# Substitutions in a minibinder against a putative pterin-4-alpha-carbinolamine dehydratase

The target is a putative pterin-4-alpha-carbinolamine dehydratase from Gammaproteobacteria.

Target sequence: MSLSERQCRPCEGGTERLPVERARKLLRQLEDWRMDADGLEIKRTFRIEGFSRVLDFINRLAWLSHRQGHHPDFRVFPGGCVVRYSTHAIGGLSENDFICAARLDRLARD

Starting binder sequence: SGKRLEVEVKRRVDEDGKPYREVIIRVREEHYSWREAIPAMRELYTEFYEEKGIDVRFEVISISEDEQ

Folding the sequences together gives this model.
């Protein structure tokens, strides 16, 4: 089952952040995402011309985030948006970050 | 509930020395609360870029109840 077909799960007590090697394995299933050196965050830049179109993308990101119960941080600039996923409750990466990244990639293609 | 938006505007320069505004928007992770940043971004983009020609970059950060 691909990442984009999986469903995020709530981070309940006892959830641990992914070991770096496990996170790298999941990252290899994504193409345009980059992980930081410590394995605590992944990010992708989406190039979108026009501020109104960037806000349209952010609105769609909001819907995805609501449905998955998992929210990114992001930066907006006139040429696009940088989206960053991490799991605040554990101070690092969980499978949810990779599931949401894959689902966002699908949403961005449409 | 969950509508606490914290907005900070900083004067910055880019790598070429050109000025811009960095707008930091901190939102609670509650249901849909970060969507409230969208109208704020549009208003600030209009004020700085469309009216004054000043570049704007937005940083939208989710914060939890336990963070300062």
């Amino acid at each position: 089952m691909s990442l984009s077909e999986r469903q995020c799960r709530p981070c309940e007590g006892g959830t641990e952040r992914l070991p770096v090697e496990r996170a790298r394995k999941l990252l290899r299933q994504l193409e345009d995402w980059r992980m930081d050196a410590d394995g605590l965050e992944i990010k992708r830049t989406f190039r979108i011309e026009g501020f109104s179109r960037v806000l349209d993308f952010i609105n769609r990101l909001a819907w995805l985030s609501h449905r998955q119960g998992h929210h990114p941080d992001f930066r907006v600039f006139p040429g696009g948006c940088v989206v960053r996923y991490s799991t605040h409750a554990i101070g690092g990466l969980s499978e949810n970050d990779f599931i949401c990244a894959a689902r966002l990639d699908r949403l961005a293609r449409d | 509930s969950g509508k606490r938006l914290e907005v900070e505007v900083k004067r910055r320069v880019d790598e070429d020395g050109k000025p811009y505004r960095e707008v930091i928007i901190r939102v609670r992770e509650e249901h849909y609360s970060w969507r409230e940043a969208i109208p704020a971004m549009r208003e600030l983009y209009t004020e700085f870029y469309e009216e004054k020609g000043i570049d704007v970059r937005f940083e939208v950060i989710s914060i939890s109840e336990d963070e300062q």

All structures and effects on binding are a prediction model's estimates, presumably reasonable but not measured.

## Y32P/W34M/Y45M

In the binder's helix, Tyr32 rests on target His66, Trp34 on target Leu61, Ala62, His71 and Phe74, and Tyr45 on target Phe51. Replacing all three is predicted to diminish binding greatly, so the starting design remains the incumbent. The variant has no reliable pose. Lost aromatic packing and helix distortion by proline could both contribute.

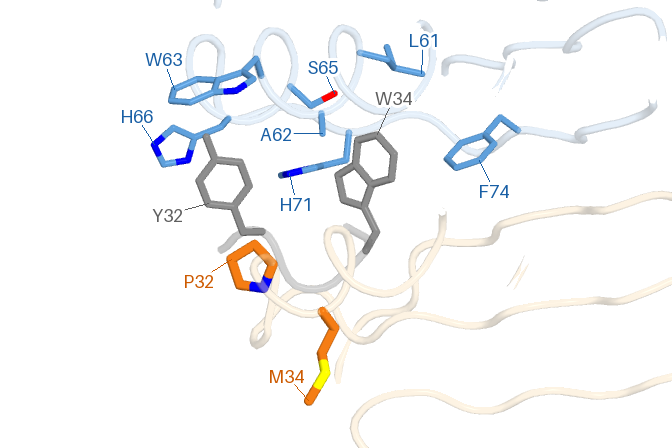
W34M and Y32P overlaid on the earlier pose near target Leu61, Ala62, His66, His71 and Phe74, with old side chains gray, new ones orange and target residues blue. These views use one predicted model apiece and draw its polar contacts as dashes; the text goes by what most predictions agree on, which may be fewer bonds.

## Y45D

This substitution changes only binder Tyr45, the partner of target Phe51. The variant is predicted to bind far more weakly and cannot be placed with confidence. A short, charged aspartate is probably a poor cover for an exposed phenyl ring.

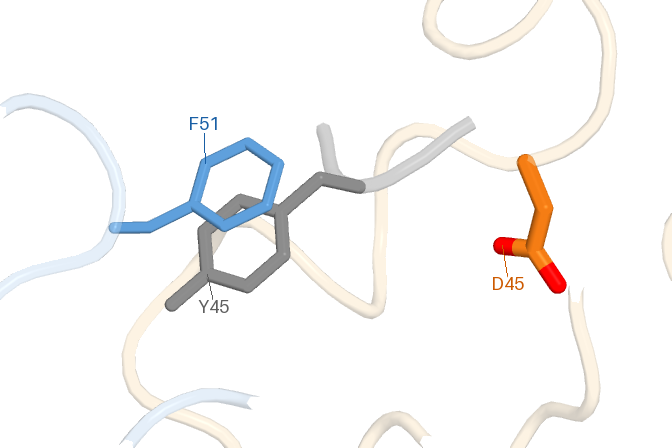
Y45D overlaid on the earlier pose beside target Phe51.

## A40S/Y45K/S62T

Binder Ala40 has no steady contact, Tyr45 meets target Phe51, and Ser62, in the third strand, hydrogen-bonds with target Pro72 and Asp73. Predicted binding is much worse, and no dependable pose emerges. Given Y45D, losing the tyrosine is a likely cause, although the substitutions are not separated here.

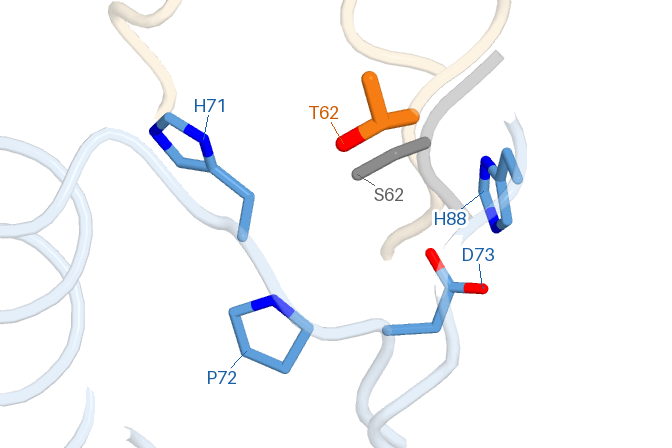
S62T with target His71, Pro72, Asp73 and His88.

## M41H/R57M/F58L

Binder Met41 lies against target Leu55 and Val76, while Arg57 grazes target Val76 and Phe77. Binder Phe58 contacts target Phe51 and Val76 and pairs with the latter's backbone. The combination is predicted to diminish binding sharply. Its pose is uncertain, but a more polar histidine and a smaller leucine may fill this hydrophobic patch poorly.

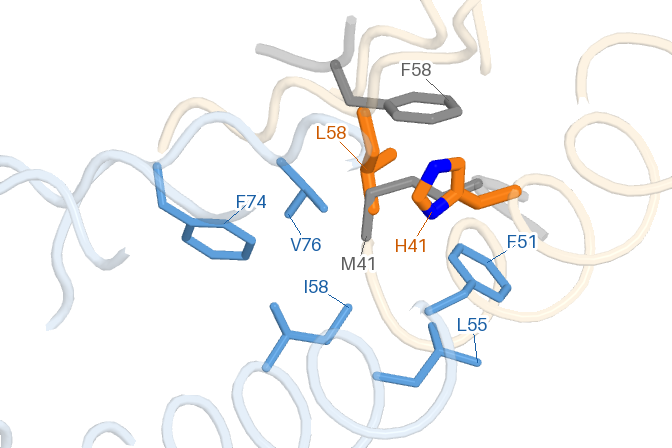
F58L and M41H with target Phe51, Leu55, Ile58, Phe74 and Val76.

## F58K

Lysine alone replaces binder Phe58, whose ring sits against target Phe51 and Val76. This variant is predicted to bind far worse, again without a trustworthy pose. Lysine can make the same backbone hydrogen bonds, so the penalty probably comes from putting a charge where a ring packed.

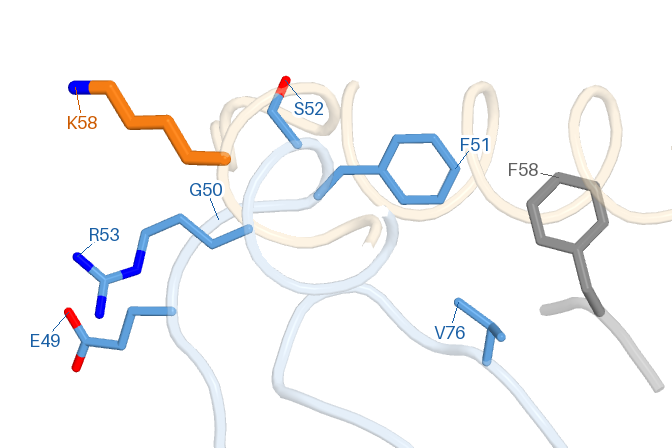
F58K overlaid on the earlier pose near target Phe51, Ser52, Arg53 and Val76.

## H31Y

His31, early in the binder's helix, has no consistent contact with the target. With tyrosine there, the design is predicted to bind more tightly and becomes the incumbent. Tyr31 reaches Ala62 and His66 on the target's helix, and binder Met41 gains contact with target Phe74. The larger ring plausibly extends the buried surface at the edge of the interface.

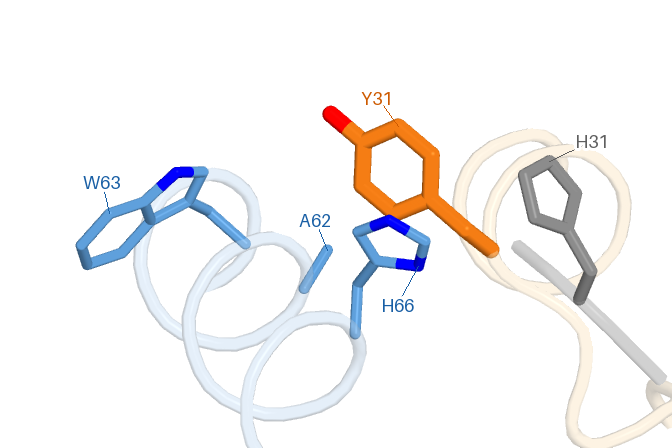
H31Y with target Ala62, Trp63 and His66.

## R35Q/S62T/D66S

In the incumbent, Arg35 hydrogen-bonds to target Asn59 and leans on target Ala62, Ser62 bonds with target Pro72 and Asp73, and loop residue Asp66 has no steady partner. The variant is predicted to bind more weakly. Gln35 disengages, and although Thr62 adds contact with target His71, binder Tyr31 loses its packing and Trp34 leaves target Ile58. These losses along the helix may outweigh the gain.

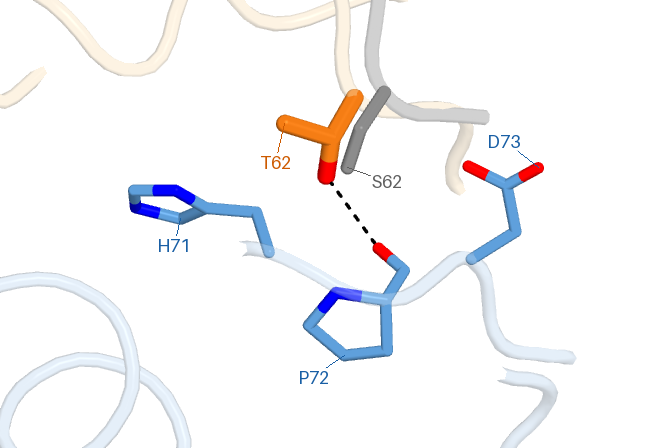
S62T with target His71, Pro72 and Asp73.

## S62T

Here the only change is a methyl group added to binder Ser62, the partner of target Pro72 and Asp73. It is predicted to diminish binding. Thr62 keeps those hydrogen bonds, touches target His71 and bonds through its backbone to target His88, while binder Met41 parts from target Phe74. The contacts do not readily explain the decline.

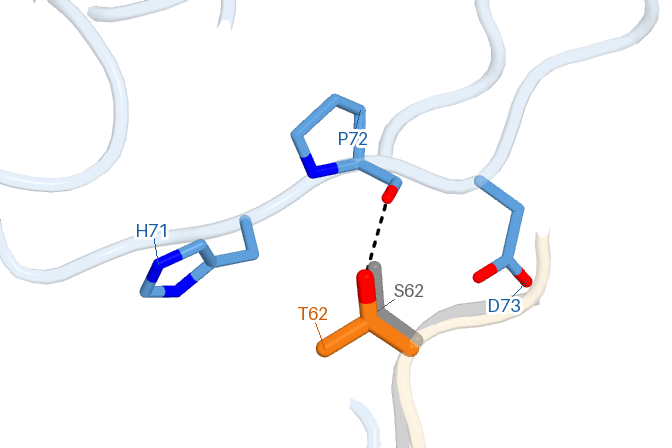
S62T beside target His71, Pro72 and Asp73.

## R12E/R35Q/M41I

Binder Arg12 makes no stable contact, Arg35 engages target Asn59 and Ala62, and Met41 covers target Leu55 and Phe74. The variant is predicted to bind worse. Gln35 again disengages, Ile41 only skims the target, and binder Glu29, Trp34 and Ile38 lose some packing, though binder Glu22 gains a salt bridge to target Arg75. Both interface replacements may lack the reach of the originals.

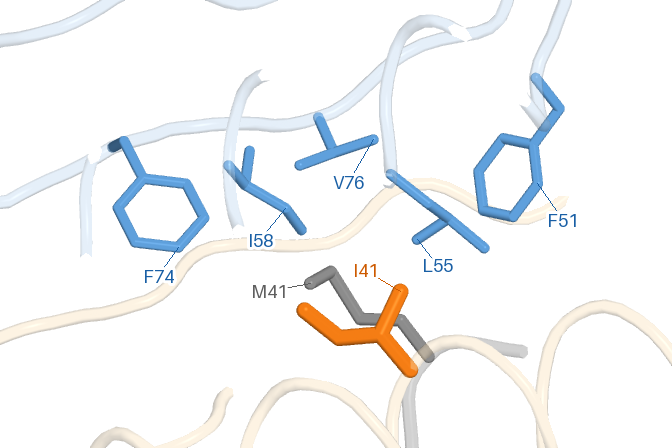
M41I with target Phe51, Leu55, Ile58, Phe74 and Val76.

## D66S

Binder Asp66 lies in a loop near the C-terminus, with no lasting target contact. With serine there, the design is predicted to bind about as well as the incumbent, which is retained. Ser66 also stays free, suggesting that this charge matters little.

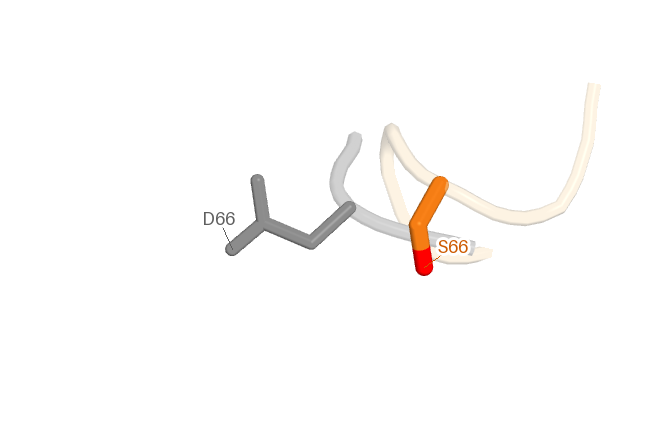
D66S, with no target residue close enough to be drawn.

## R42V/E59M/E67K

Binder Arg42 hydrogen-bonds to target Ser52 and lies along target Leu55, Glu59 forms a salt bridge with target Arg84, and Glu67 has no steady partner. Together the substitutions are predicted to diminish binding substantially. Val42 hardly reaches the target, Met59 trades the salt bridge for packing against target Arg75, and Lys67 stays free. Losing the polar links, along with some packing by binder Trp34, Arg35 and Ile38, is a plausible cause.

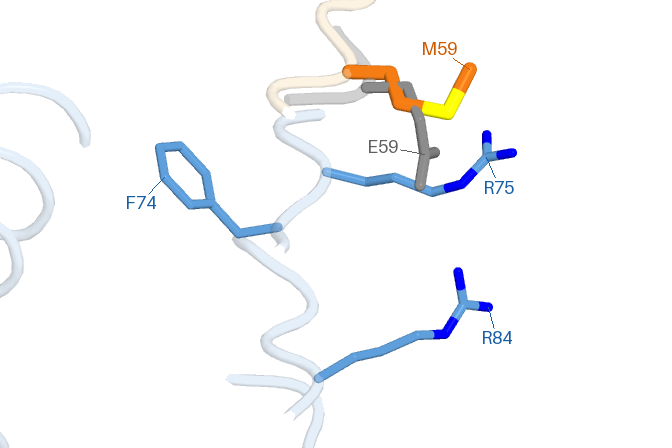
E59M with target Phe74, Arg75 and Arg84.

## R35Q/R42K/E59Q

These substitutions alter binder Arg35, Arg42 and Glu59, the polar partners of target Asn59, Ser52 and Arg84, respectively. The variant is predicted to bind much more weakly. Gln35 and Lys42 make only glancing contact, Gln59 rests on target Arg75 without a salt bridge, and binder Ser62 loses its bond to target Pro72. Polarity alone seems insufficient across this set, where arginine's shape or glutamate's charge may be needed.

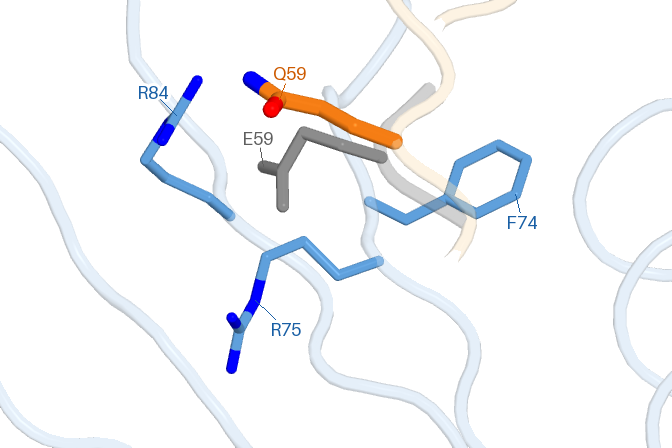
E59Q with target Phe74, Arg75 and Arg84.

## Y31E/M41L/S62T

Binder Tyr31 covers target Ala62 and His66, Met41 meets target Leu55 and Phe74, and Ser62 bonds with target Pro72 and Asp73. Predicted binding is far worse. Glu31 makes no steady contact, Leu41 keeps only Leu55, and binder Arg35 loses its hydrogen bond, although binder Tyr32 now touches target His66 and His71. The drop exceeds that of S62T alone, which suggests an added cost from the helix substitutions.

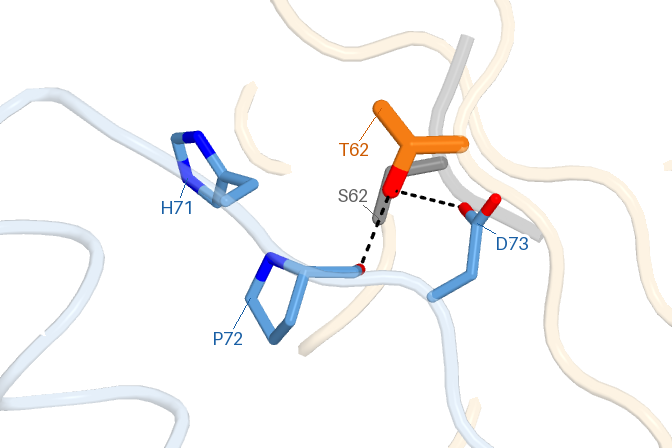
S62T near target His71, Pro72 and Asp73.

## Y32E/A37L/D66S

In the incumbent, none of Tyr32, Ala37 and Asp66 touches the target consistently. This variant is predicted to bind far more tightly, and all three substitutions are carried forward. Leu37 now meets target Phe74, while Glu32 and Ser66 stay free and binder Trp34, Arg35 and Met41 give up some packing. Better burial of Phe74 by leucine is the likeliest explanation. D66S was neutral alone, but A37L and Y32E are not tested apart, so neither can take sole credit.

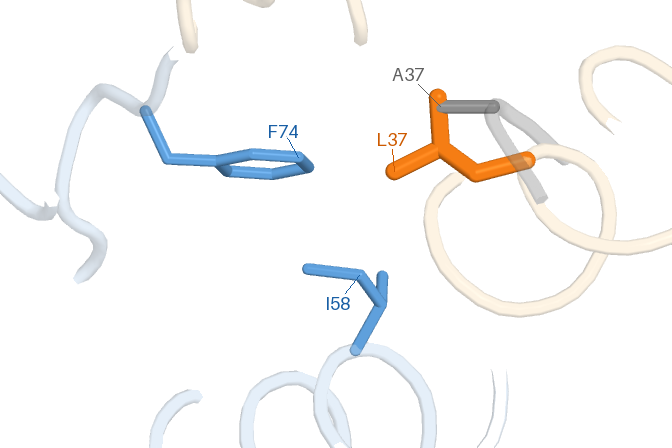
A37L with target Ile58 and Phe74.

## E29Y/R35V/R42S

In the new incumbent, loop residue Glu29 touches target His71, Arg35 brushes target Asn59, and Arg42 lies against target Leu55. Replacing them is predicted to diminish binding greatly. Tyr29 bonds to the backbone of target Pro72 and contacts target Phe74, but Val35 disengages and Ser42 scarcely reaches Leu55. Shortening both arginines may cost more than the tyrosine supplies.

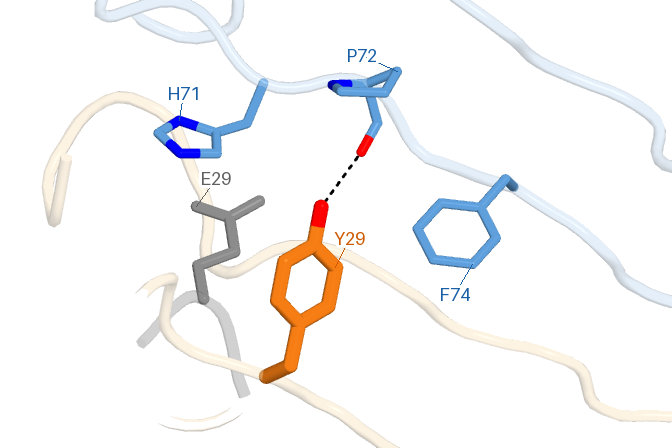
E29Y with target His71, Pro72 and Phe74, the old binder overlaid on the new pose.

## Y45K

Lysine is now tested alone in place of binder Tyr45, which still rests on target Phe51. The variant is predicted to bind far worse and has no reliable pose. Since aspartate is also strongly disfavored here, the problem is probably the missing ring or the presence of a charge of either sign.

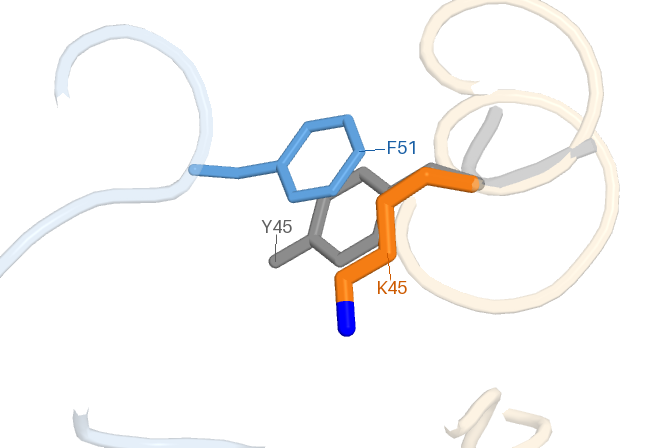
Y45K overlaid on the earlier pose beside target Phe51.

## F58Y

This substitution adds a hydroxyl to binder Phe58, which contacts target Phe51 and Val76. Predicted binding is essentially unchanged, and the incumbent stays. Tyr58 preserves both the packing and the backbone hydrogen bond with Val76. Set against F58K, this suggests that the ring matters and the hydroxyl is merely tolerated.

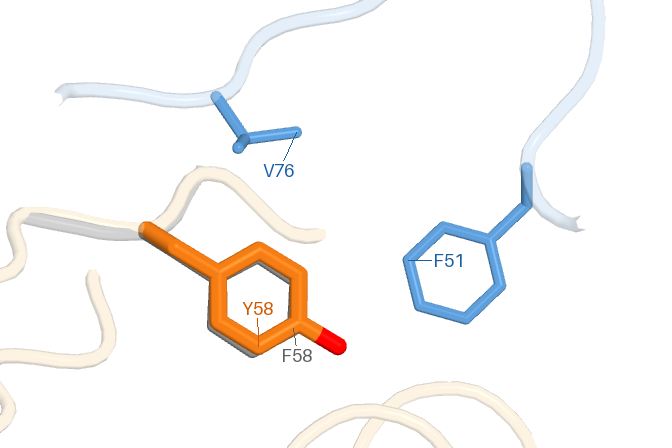
F58Y with target Phe51 and Val76.

## H31Y/Y32E/A37L/D66S

The best design overall carries these four substitutions. It has a confidently modelled interface and is predicted to bind far better than the starting design.

Final binder sequence: SGKRLEVEVKRRVDEDGKPYREVIIRVREEYESWRELIPAMRELYTEFYEEKGIDVRFEVISISESEQ

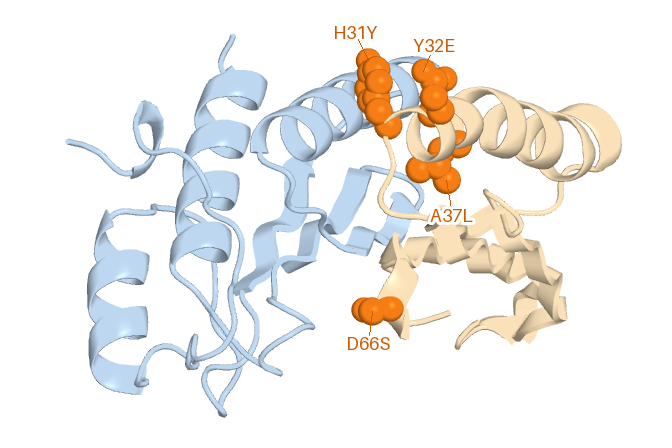
The final complex, with the target pale blue, the binder pale orange and side chains that differ from the start as orange spheres.

## What the predictions favor

The predictions favor a binder that covers the target's hydrophobic face with a helix and pairs a strand with the target's backbone, here through binder Phe58 and Val60 opposite target Val76 and Phe74. The clearest preference is for aromatic rings around target Phe51: tyrosine at binder position 45, and phenylalanine or tyrosine at 58. Binder Trp34, Ile38 and Met41 continue the nonpolar surface, though none is tested alone. Extending it is favored with binder Tyr31 over target Ala62 and His66, and probably with binder Leu37 over target Phe74.

At the rim, the predictions prefer serine to threonine at binder position 62 and, on evidence from combined substitutions only, favor keeping Arg35, Arg42 and Glu59, the last opposite target Arg84. Binder position 66 accepts aspartate or serine. The changes to avoid are a charge at binder position 45 or 58 and the replacement of several of those rim residues at once, even when new contacts appear in exchange.